# Nanobody substitutions against the TpzA carrier domain

The surface covered by this nanobody lay across short helices and connecting loops on the carrier domain of TpzA, a nonribosomal peptide synthetase from Aspergillus terreus. It presented a mixture of aromatic, aliphatic, polar and charged side chains. All structures and changes in binding described here came from computation, and none was measured.

Target sequence: SEVEHLIHAIVCEILAIRSDQVSMRDDFFHLGGNSMSAIKLAAAAKRRSLKLVVADIFKHSVLADMATVALKTS

Starting nanobody: EVQLVESGGGLVQPGGSLRLSCTTSTSLLSFIYTGWYRQAPGKQRELVASIFSDGRTLYADSMKGRFTISRDNARNTVFLEMNNLTTEDTAVYYCNAWELAGDYLVADYWGQGTQVTVSS

Modelled complex:
Amino acid sequence: SEVEHLIHAIVCEILAIRSDQVSMRDDFFHLGGNSMSAIKLAAAAKRRSLKLVVADIFKHSVLADMATVALKTS
Amino acid sequence: EVQLVESGGGLVQPGGSLRLSCTTSTSLLSFIYTGWYRQAPGKQRELVASIFSDGRTLYADSMKGRFTISRDNARNTVFLEMNNLTTEDTAVYYCNAWELAGDYLVADYWGQGTQVTVSS
């Protein structure tokens, strides 16, 4: 989905990982995410018109699950 | 003020075991996340293990099967059991916890660290 593609792209950018090394089945923290990168992820998502707060990232840390709770805002 | 105090570090021979403790000054139930990180000289801080408020655990691949994270909510303590240690495990180990208010991060907290040295 579009939301999944946006989250995948943002995660690759923030964690500096090649796109072919990140699966939507991966856990953000297992990929190297931490408190600072979670803040950056939420901020980047907001810039892309996605509602995704830091709490969502912790509660739904697998990227596919995170995408299901992220909401496009217009 | 919330404080995290690590203990249990020290010098151990290769193949040995250590148990690290992180005691918090407030209830563990107030944190969405508690985790252990480590930093070896000249390297970036890296995740070791995490335990979430719902009980999920997460381990870095290189620690899988050797390290165990657990908690004792009654004692406000998070543990890291480390087995089969090698010289590659030498680092300062830090406890980290996150506190939320609603949907937002209120604060994250770090301990001052405990040194683990694996040397023959």
């Amino acid at each position: 989905s579009e939301v999944e593609h946006l989250i995948h792209a943002i995660v690759c950018e923030i964690l500096a990982i090649r796109s072919d090394q990140v699966s939507m089945r991966d856990d953000f923290f297992h990929l190297g995410g931490n408190s600072m990168s979670a803040i950056k992820l939420a901020a980047a998502a907001k810039r892309r018109s996605l509602k995704l707060v830091v709490a969502d990232i912790f509660k739904h840390s697998v990227l596919a699950d995170m995408a299901t709770v992220a909401l496009k805002t217009s | 003020e919330v404080q995290l105090v690590e203990s249990g570090g020290g010098l151990v021979q290769p193949g040995g075991s250590l148990r690290l403790s992180c005691t918090t000054s407030t209830s563990l139930l107030s944190f969405i996340y508690t985790g252990w990180y480590r930093q070896a000289p000249g390297k970036q801080r890296e995740l070791v293990a995490s335990i979430f408020s719902d009980g999920r655990t997460l381990y870095a691949d290189s620690m899988k099967g050797r390290f165990t994270i657990s908690r004792d909510n009654a004692r406000n303590t998070v543990f890291l059991e480390m087995n089969n240690l090698t010289t590659e495990d030498t680092a300062v180990y830090y406890c980290n916890a996150w506190e939320l208010a609603g949907d937002y991060l209120v604060a994250d907290y770090w301990g001052q660290g405990t040194q683990v040295t694996v040397s023959s």

Residues are numbered sequentially along each chain, without an antibody numbering scheme. Each round modified the best design up to that point, called the parent.

## CDR3 and the target's K51 to F58 stretch

Round 1 combined D103E with D108S, and predicted binding was greatly improved. The starting nanobody could not be placed reliably on the target. In the variant, E103 formed a salt bridge with target K51, rested against V53 and made a main-chain hydrogen bond to the backbone of V54, while binder S108 grazed target S35. The longer reach of glutamate may have helped, although the substitutions were not tested separately. Both were carried forward.

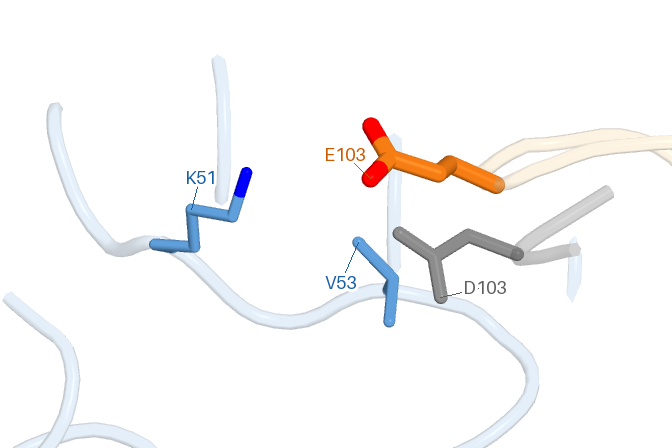
D103E beside target K51 and V53, with the old binder laid onto the new pose, the old side chain in gray, the new one in orange and target residues in blue. Here and below, any dashes link polar atoms that lie close in one sampled model; the description keeps to bonds found in a majority of the models.

In round 2, E103D with Y104S was predicted to bind far worse, and the parent was kept. Aspartate retained the contacts with target V53 and V54 but lost the K51 salt bridge. The binder's Y104 had lain against target A42, K46 and V53, whereas serine only brushed I39 and V54. Binder L100 also lost contact with target V54. Either the shorter acid or the missing ring could have caused the decline.

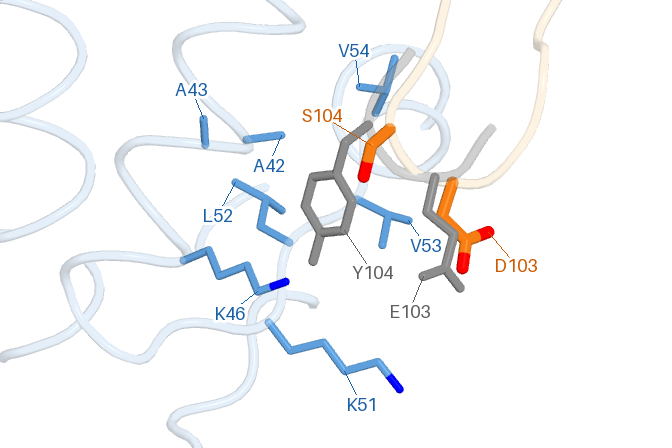
Y104S and E103D with target A42, A43, K46 and K51 to V54.

Round 3 tried L105G, which reduced predicted binding and was dropped. Leucine and glycine both made only marginal contact with target I39 and V54, so the contacts did not explain the result. Glycine may have made CDR3 too flexible.

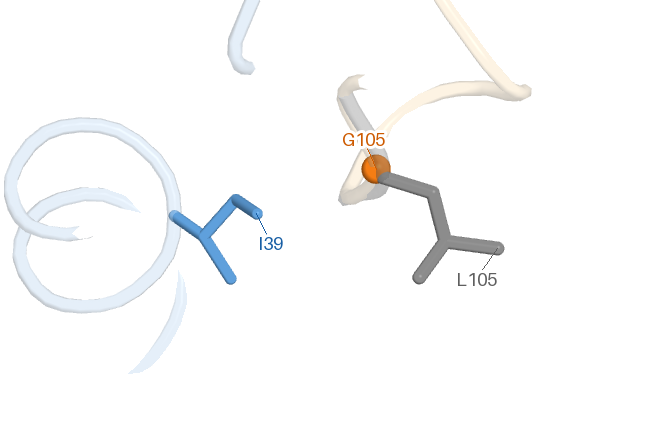
L105G near target I39.

Round 4 tried L100I, which improved predicted binding and entered the parent. Both side chains sat against target V54, A55 and F58. With the partners unchanged, a plausible reason was that isoleucine, which branches closer to the backbone, fitted this hydrophobic patch more snugly or steadied the loop.

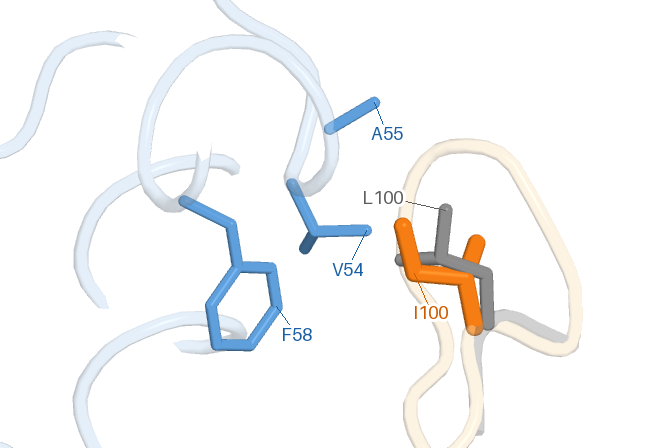
L100I with target V54, A55 and F58.

## Around target F58 and I39

Round 5 paired I32A with L105G, and the variant was predicted to bind worse. In CDR1, A32 still met target F58 as isoleucine had, and binder position 105 remained at the fringe of target I39 and V54. No lost contact accounted for the result, and neither substitution was kept.

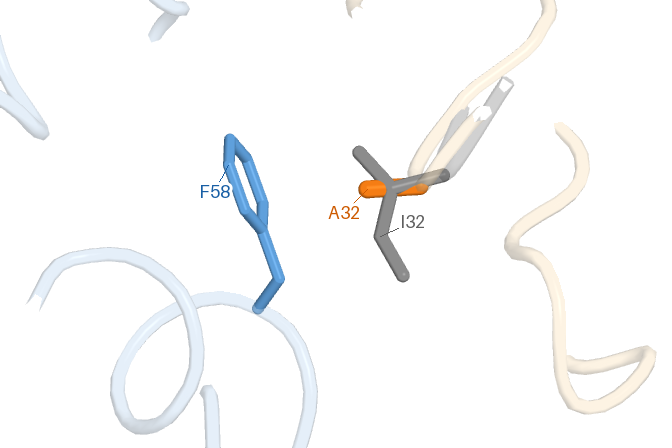
I32A beside target F58.

F52I and V106L, made together in round 6, sharply reduced predicted binding and were set aside. In CDR2, F52 had contacted target F29, while isoleucine met F58 instead. Binder L106 kept valine's target partners, S35, I39, V54 and F58. Target F58 also gained contact with binder Y33 and lost it with I100. This suggested a less favorable arrangement around the target's phenylalanines, though neither substitution could be singled out.

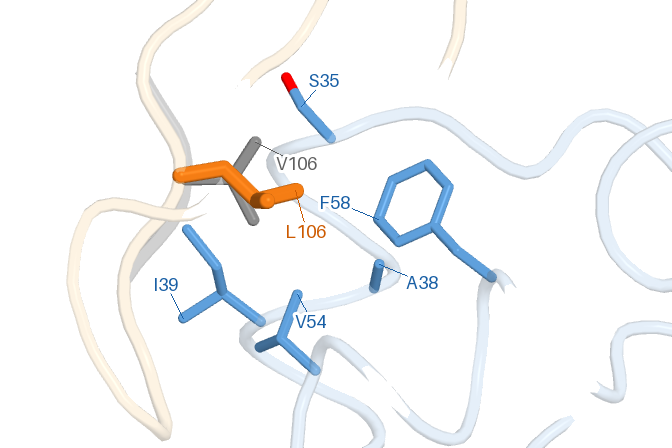
V106L among target S35, A38, I39, V54 and F58.

Round 7 returned to L105G alone, now on the parent carrying I100, and predicted binding was again reduced. The faint contacts with target I39 and V54 were unchanged, consistent with an effect on the loop itself. Leucine was retained. Because glycine was enough to cause a loss on this parent, round 5 said little about I32A.

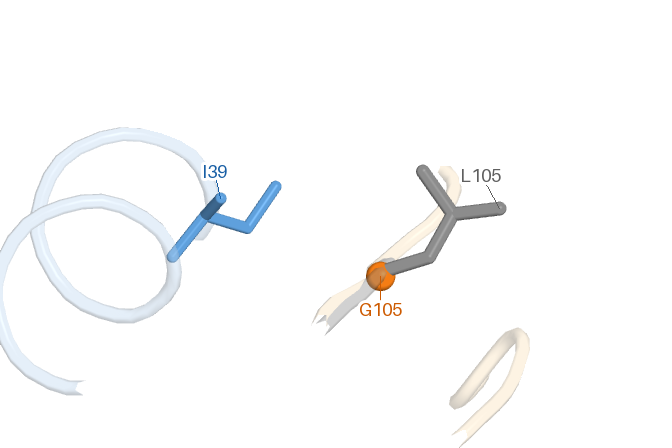
L105G and the nearby target residue I39.

In round 8, L105W with S108K gave a design predicted to bind far worse, and it was discarded. The parent's L105 had skimmed target I39 and V54, and its S108 had skimmed S35, but the variant had no dependable placement. A bulky ring or a long, charged side chain might have crowded this edge of the site, although there were no contacts to confirm it.

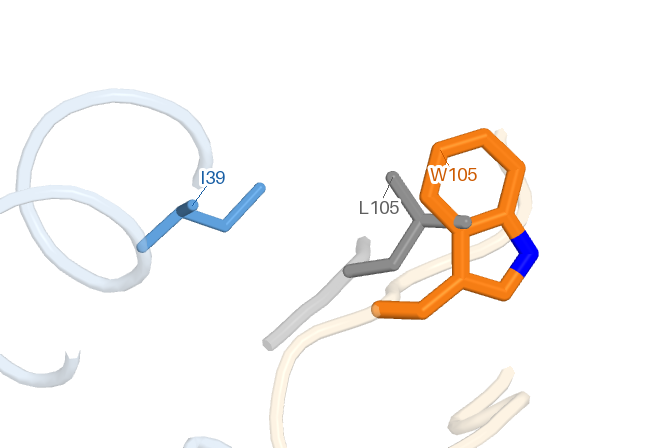
L105W near target I39.

## CDR3 and the target's F29 to S35 stretch

Round 9 introduced W98F and E103I, and predicted binding fell steeply. The parent's W98 had lain against target F29, N34, S35 and F58, and its E103 had paired with target K51. Isoleucine could not supply that salt bridge, and phenylalanine offered a smaller ring. The modelled complex was too uncertain to show which mattered, and the parent stood.

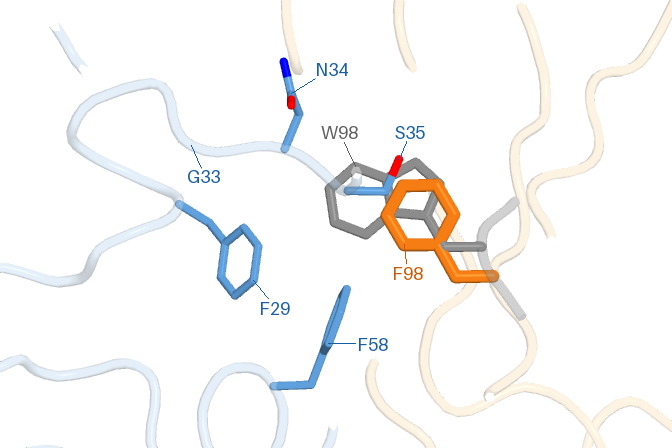
W98F with target F29, G33, N34, S35 and F58.

Round 10 combined W98D with E99R, which greatly reduced predicted binding, so neither was kept. D98 contacted and hydrogen-bonded to target S35 but gave up tryptophan's other partners. Binder position 99 had no lasting target contact before or after.

The nanobody also shifted, bringing its Y33 against target F58 and its D61 against H30. Meanwhile binder I100 lost target A55, Y104 lost A42, and E103 lost its backbone hydrogen bond to V54. This loosening of CDR3 probably outweighed the gains, and either change in charge could have prompted it.

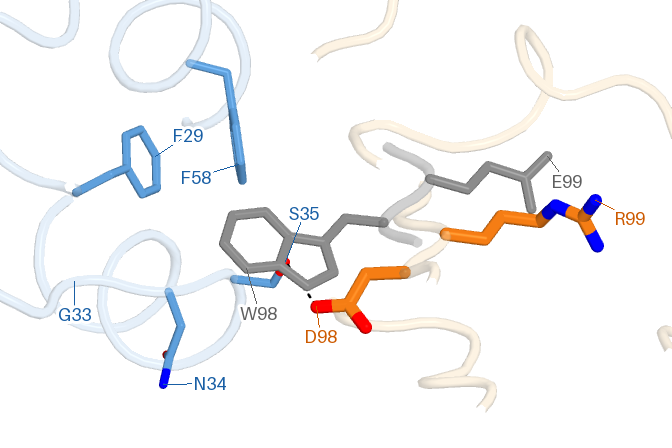
W98D and E99R with target F29, G33, N34, S35 and F58.

In round 11, W98N with G102S was predicted to bind better, and the variant became the parent. N98 exchanged tryptophan's broad contact for a hydrogen bond to target S35, and binder Y33 came to rest against target F29 and F58. Binder S102, like the glycine before it, only grazed target V54.

A small, neutral, polar residue at 98 may have satisfied S35 while leaving room for Y33. The hydrogen bond was no guarantee, since D98 had made one too, and a contribution from G102S could not be excluded.

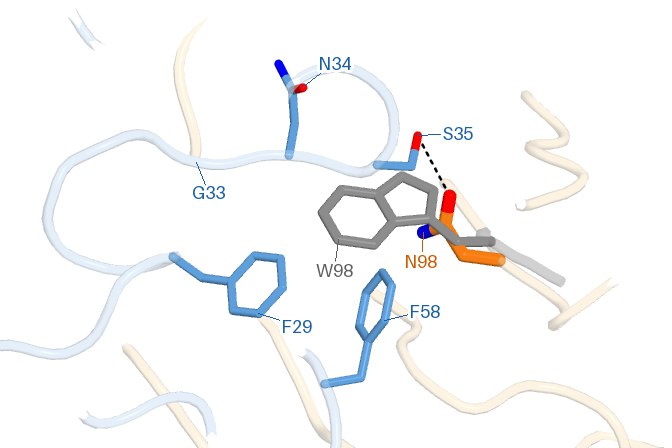
W98N with target F29, G33, N34, S35 and F58.

## CDR1 and the target's F58 to S61 stretch

Y33R, the only substitution in round 12, greatly reduced predicted binding and was rejected. Arginine kept tyrosine's contacts with target F29 and F58 and added hydrogen bonds to the F58 backbone and S61. However, binder R56 lost its bonds to those same partners, so the new arginine appeared merely to displace an existing one.

Binder F52 also left target F29 and gained K59, while binder I32 gained A55 and N98 gained F58. These new contacts apparently did not make up for the disturbance to CDR2.

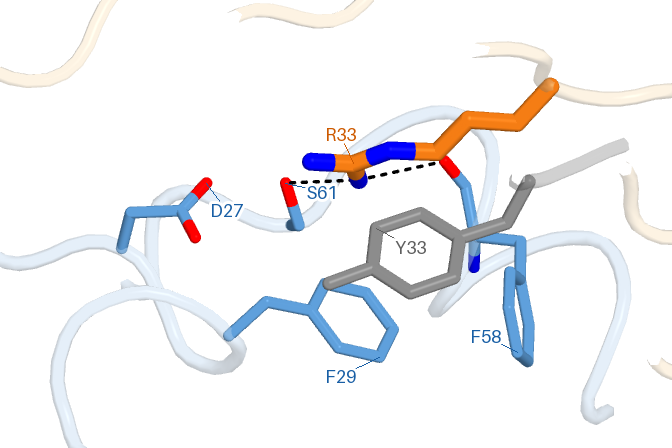
Y33R with target D27, F29, F58 and S61.

Round 13 made I32A and Y33R together, and this design was also predicted to bind far worse. In the parent, I32 had met target F58 and K59, and Y33 had met F29 and F58. The variant adopted a different pose, with A32 just reaching target Q21, and R33 bonding to the Q21 backbone and forming a salt bridge with target D26. Changing both residues may have released CDR1 from the aromatic patch. The parent was retained.

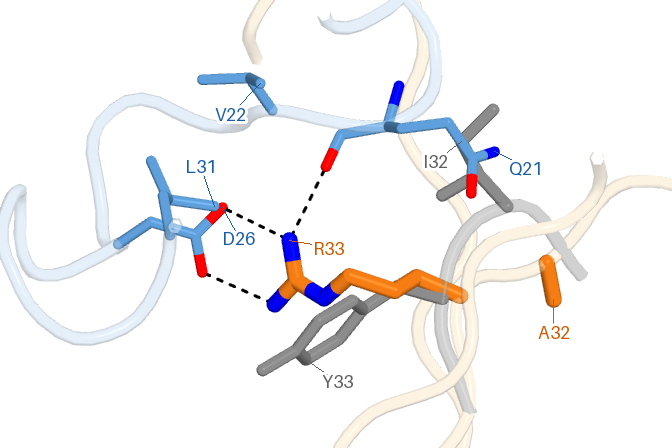
Y33R and I32A with target Q21, V22, D26 and L31, the old binder laid onto the new pose.

With I32A and A107E in round 14, predicted binding was reduced, and the pair was dropped. A32 stayed in touch with target F58 but no longer reached K59. Neither alanine nor glutamate at binder position 107 engaged the target consistently, leaving the effect of that substitution unclear.

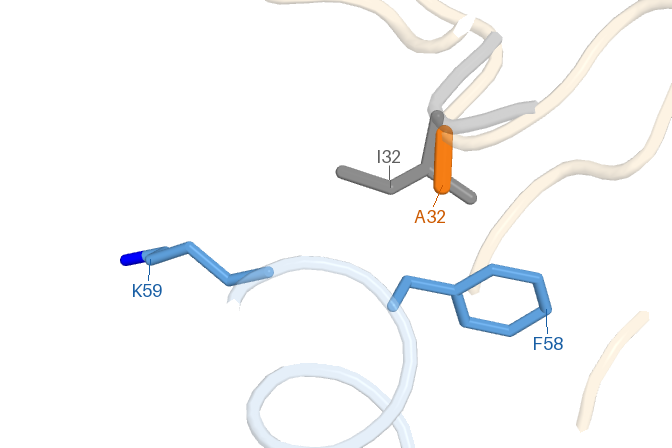
I32A beside target F58 and K59.

Round 15 tested I32A by itself, and it too was predicted to bind worse. Contact with target F58 again persisted while that with K59 disappeared. Isoleucine, which was kept, probably covered more of the ring and reached the aliphatic part of the lysine.

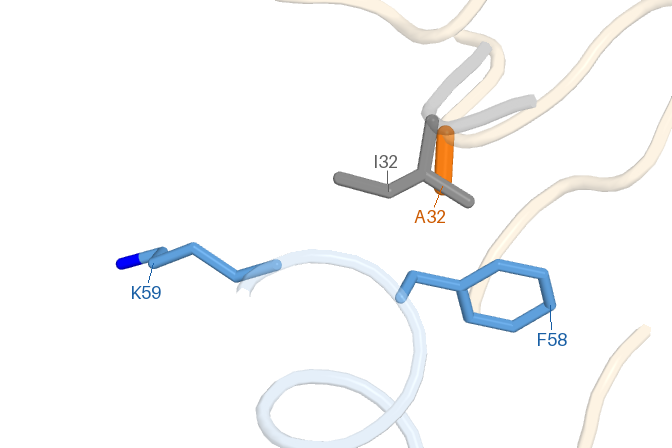
I32A with target residues F58 and K59.

In round 16, S30D left predicted binding essentially unchanged. Neither side chain made a persistent target contact, which may explain why the added charge was tolerated. The parent kept its serine.

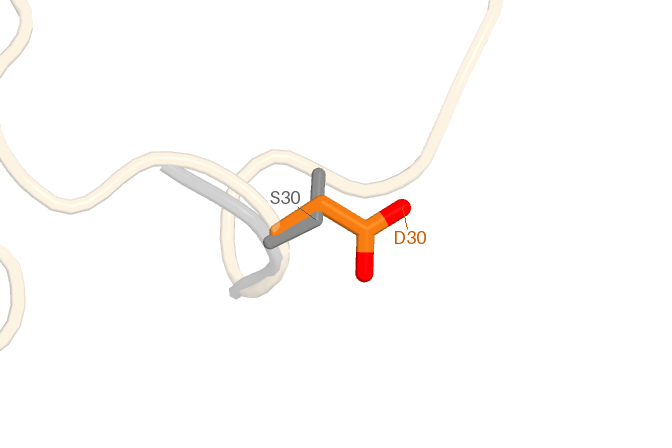
S30D, with no target residue close enough to be drawn.

## CDR3 and the target's A42 to F58 surface

Round 17 combined I100T with Y104F, and predicted binding was much reduced. The parent's I100 had covered target V54, A55 and F58, and its Y104 had lain along A42, K46 and V53. The variant could not be positioned with confidence. Threonine would put a hydroxyl in a hydrophobic patch, while phenylalanine removed tyrosine's hydroxyl. Their effects were not separated, and neither was adopted.

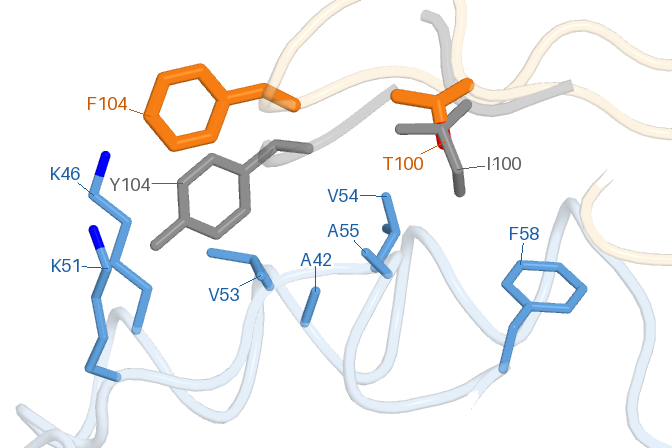
Y104F and I100T with target A42, K46, V53, V54, A55 and F58, the variant laid onto the parent's pose.

## The whole interface

The best design was the one from round 11, carrying W98N, L100I, G102S, D103E and D108S. It was predicted to bind far better than the starting nanobody, and its interface was modelled with confidence.

Final nanobody: EVQLVESGGGLVQPGGSLRLSCTTSTSLLSFIYTGWYRQAPGKQRELVASIFSDGRTLYADSMKGRFTISRDNARNTVFLEMNNLTTEDTAVYYCNANEIASEYLVASYWGQGTQVTVSS

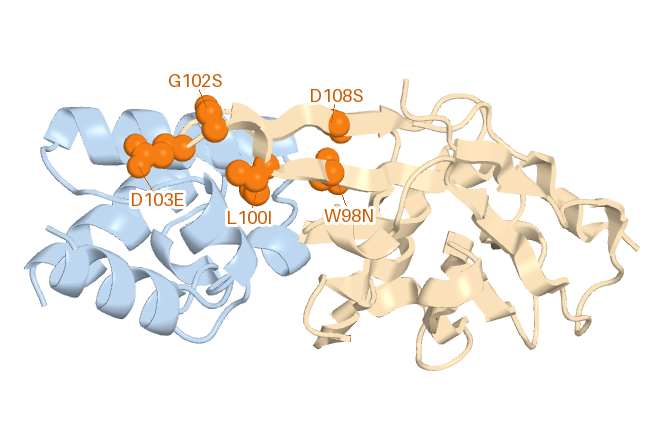
The final complex, with the target in pale blue, the binder in pale orange and side chains that differ from the start as orange spheres.

The predictions favored hydrophobic cover over target F29, V54 and F58, supplied by aliphatic I32, I100 and V106 and aromatic Y33 and F52 on the binder. Single substitutions supported isoleucine over alanine at 32, tyrosine over arginine at 33 and isoleucine over leucine at 100.

Around that core, the favored binder had a glutamate at 103 long enough to reach target K51, a tyrosine at 104 against A42, K46 and V53, and small, neutral, polar residues at 98 and 108 hydrogen-bonded to S35. These preferences rested on paired substitutions and were less certain. Untested binder positions completed the modelled interface: R56 hydrogen-bonded to target S61 and the backbone of F58 and K59, L58 lay against D27, F29 and H30, and framework D61 hydrogen-bonded to H30.

The predictions disfavored glycine at binder position 105, despite its slight contact with the target, and an arginine at 33 that competed with R56. They also went against combinations that placed tryptophan at 105 with lysine at 108, altered the charges at 98 and 99, or made position 100 polar while removing the hydroxyl at 104.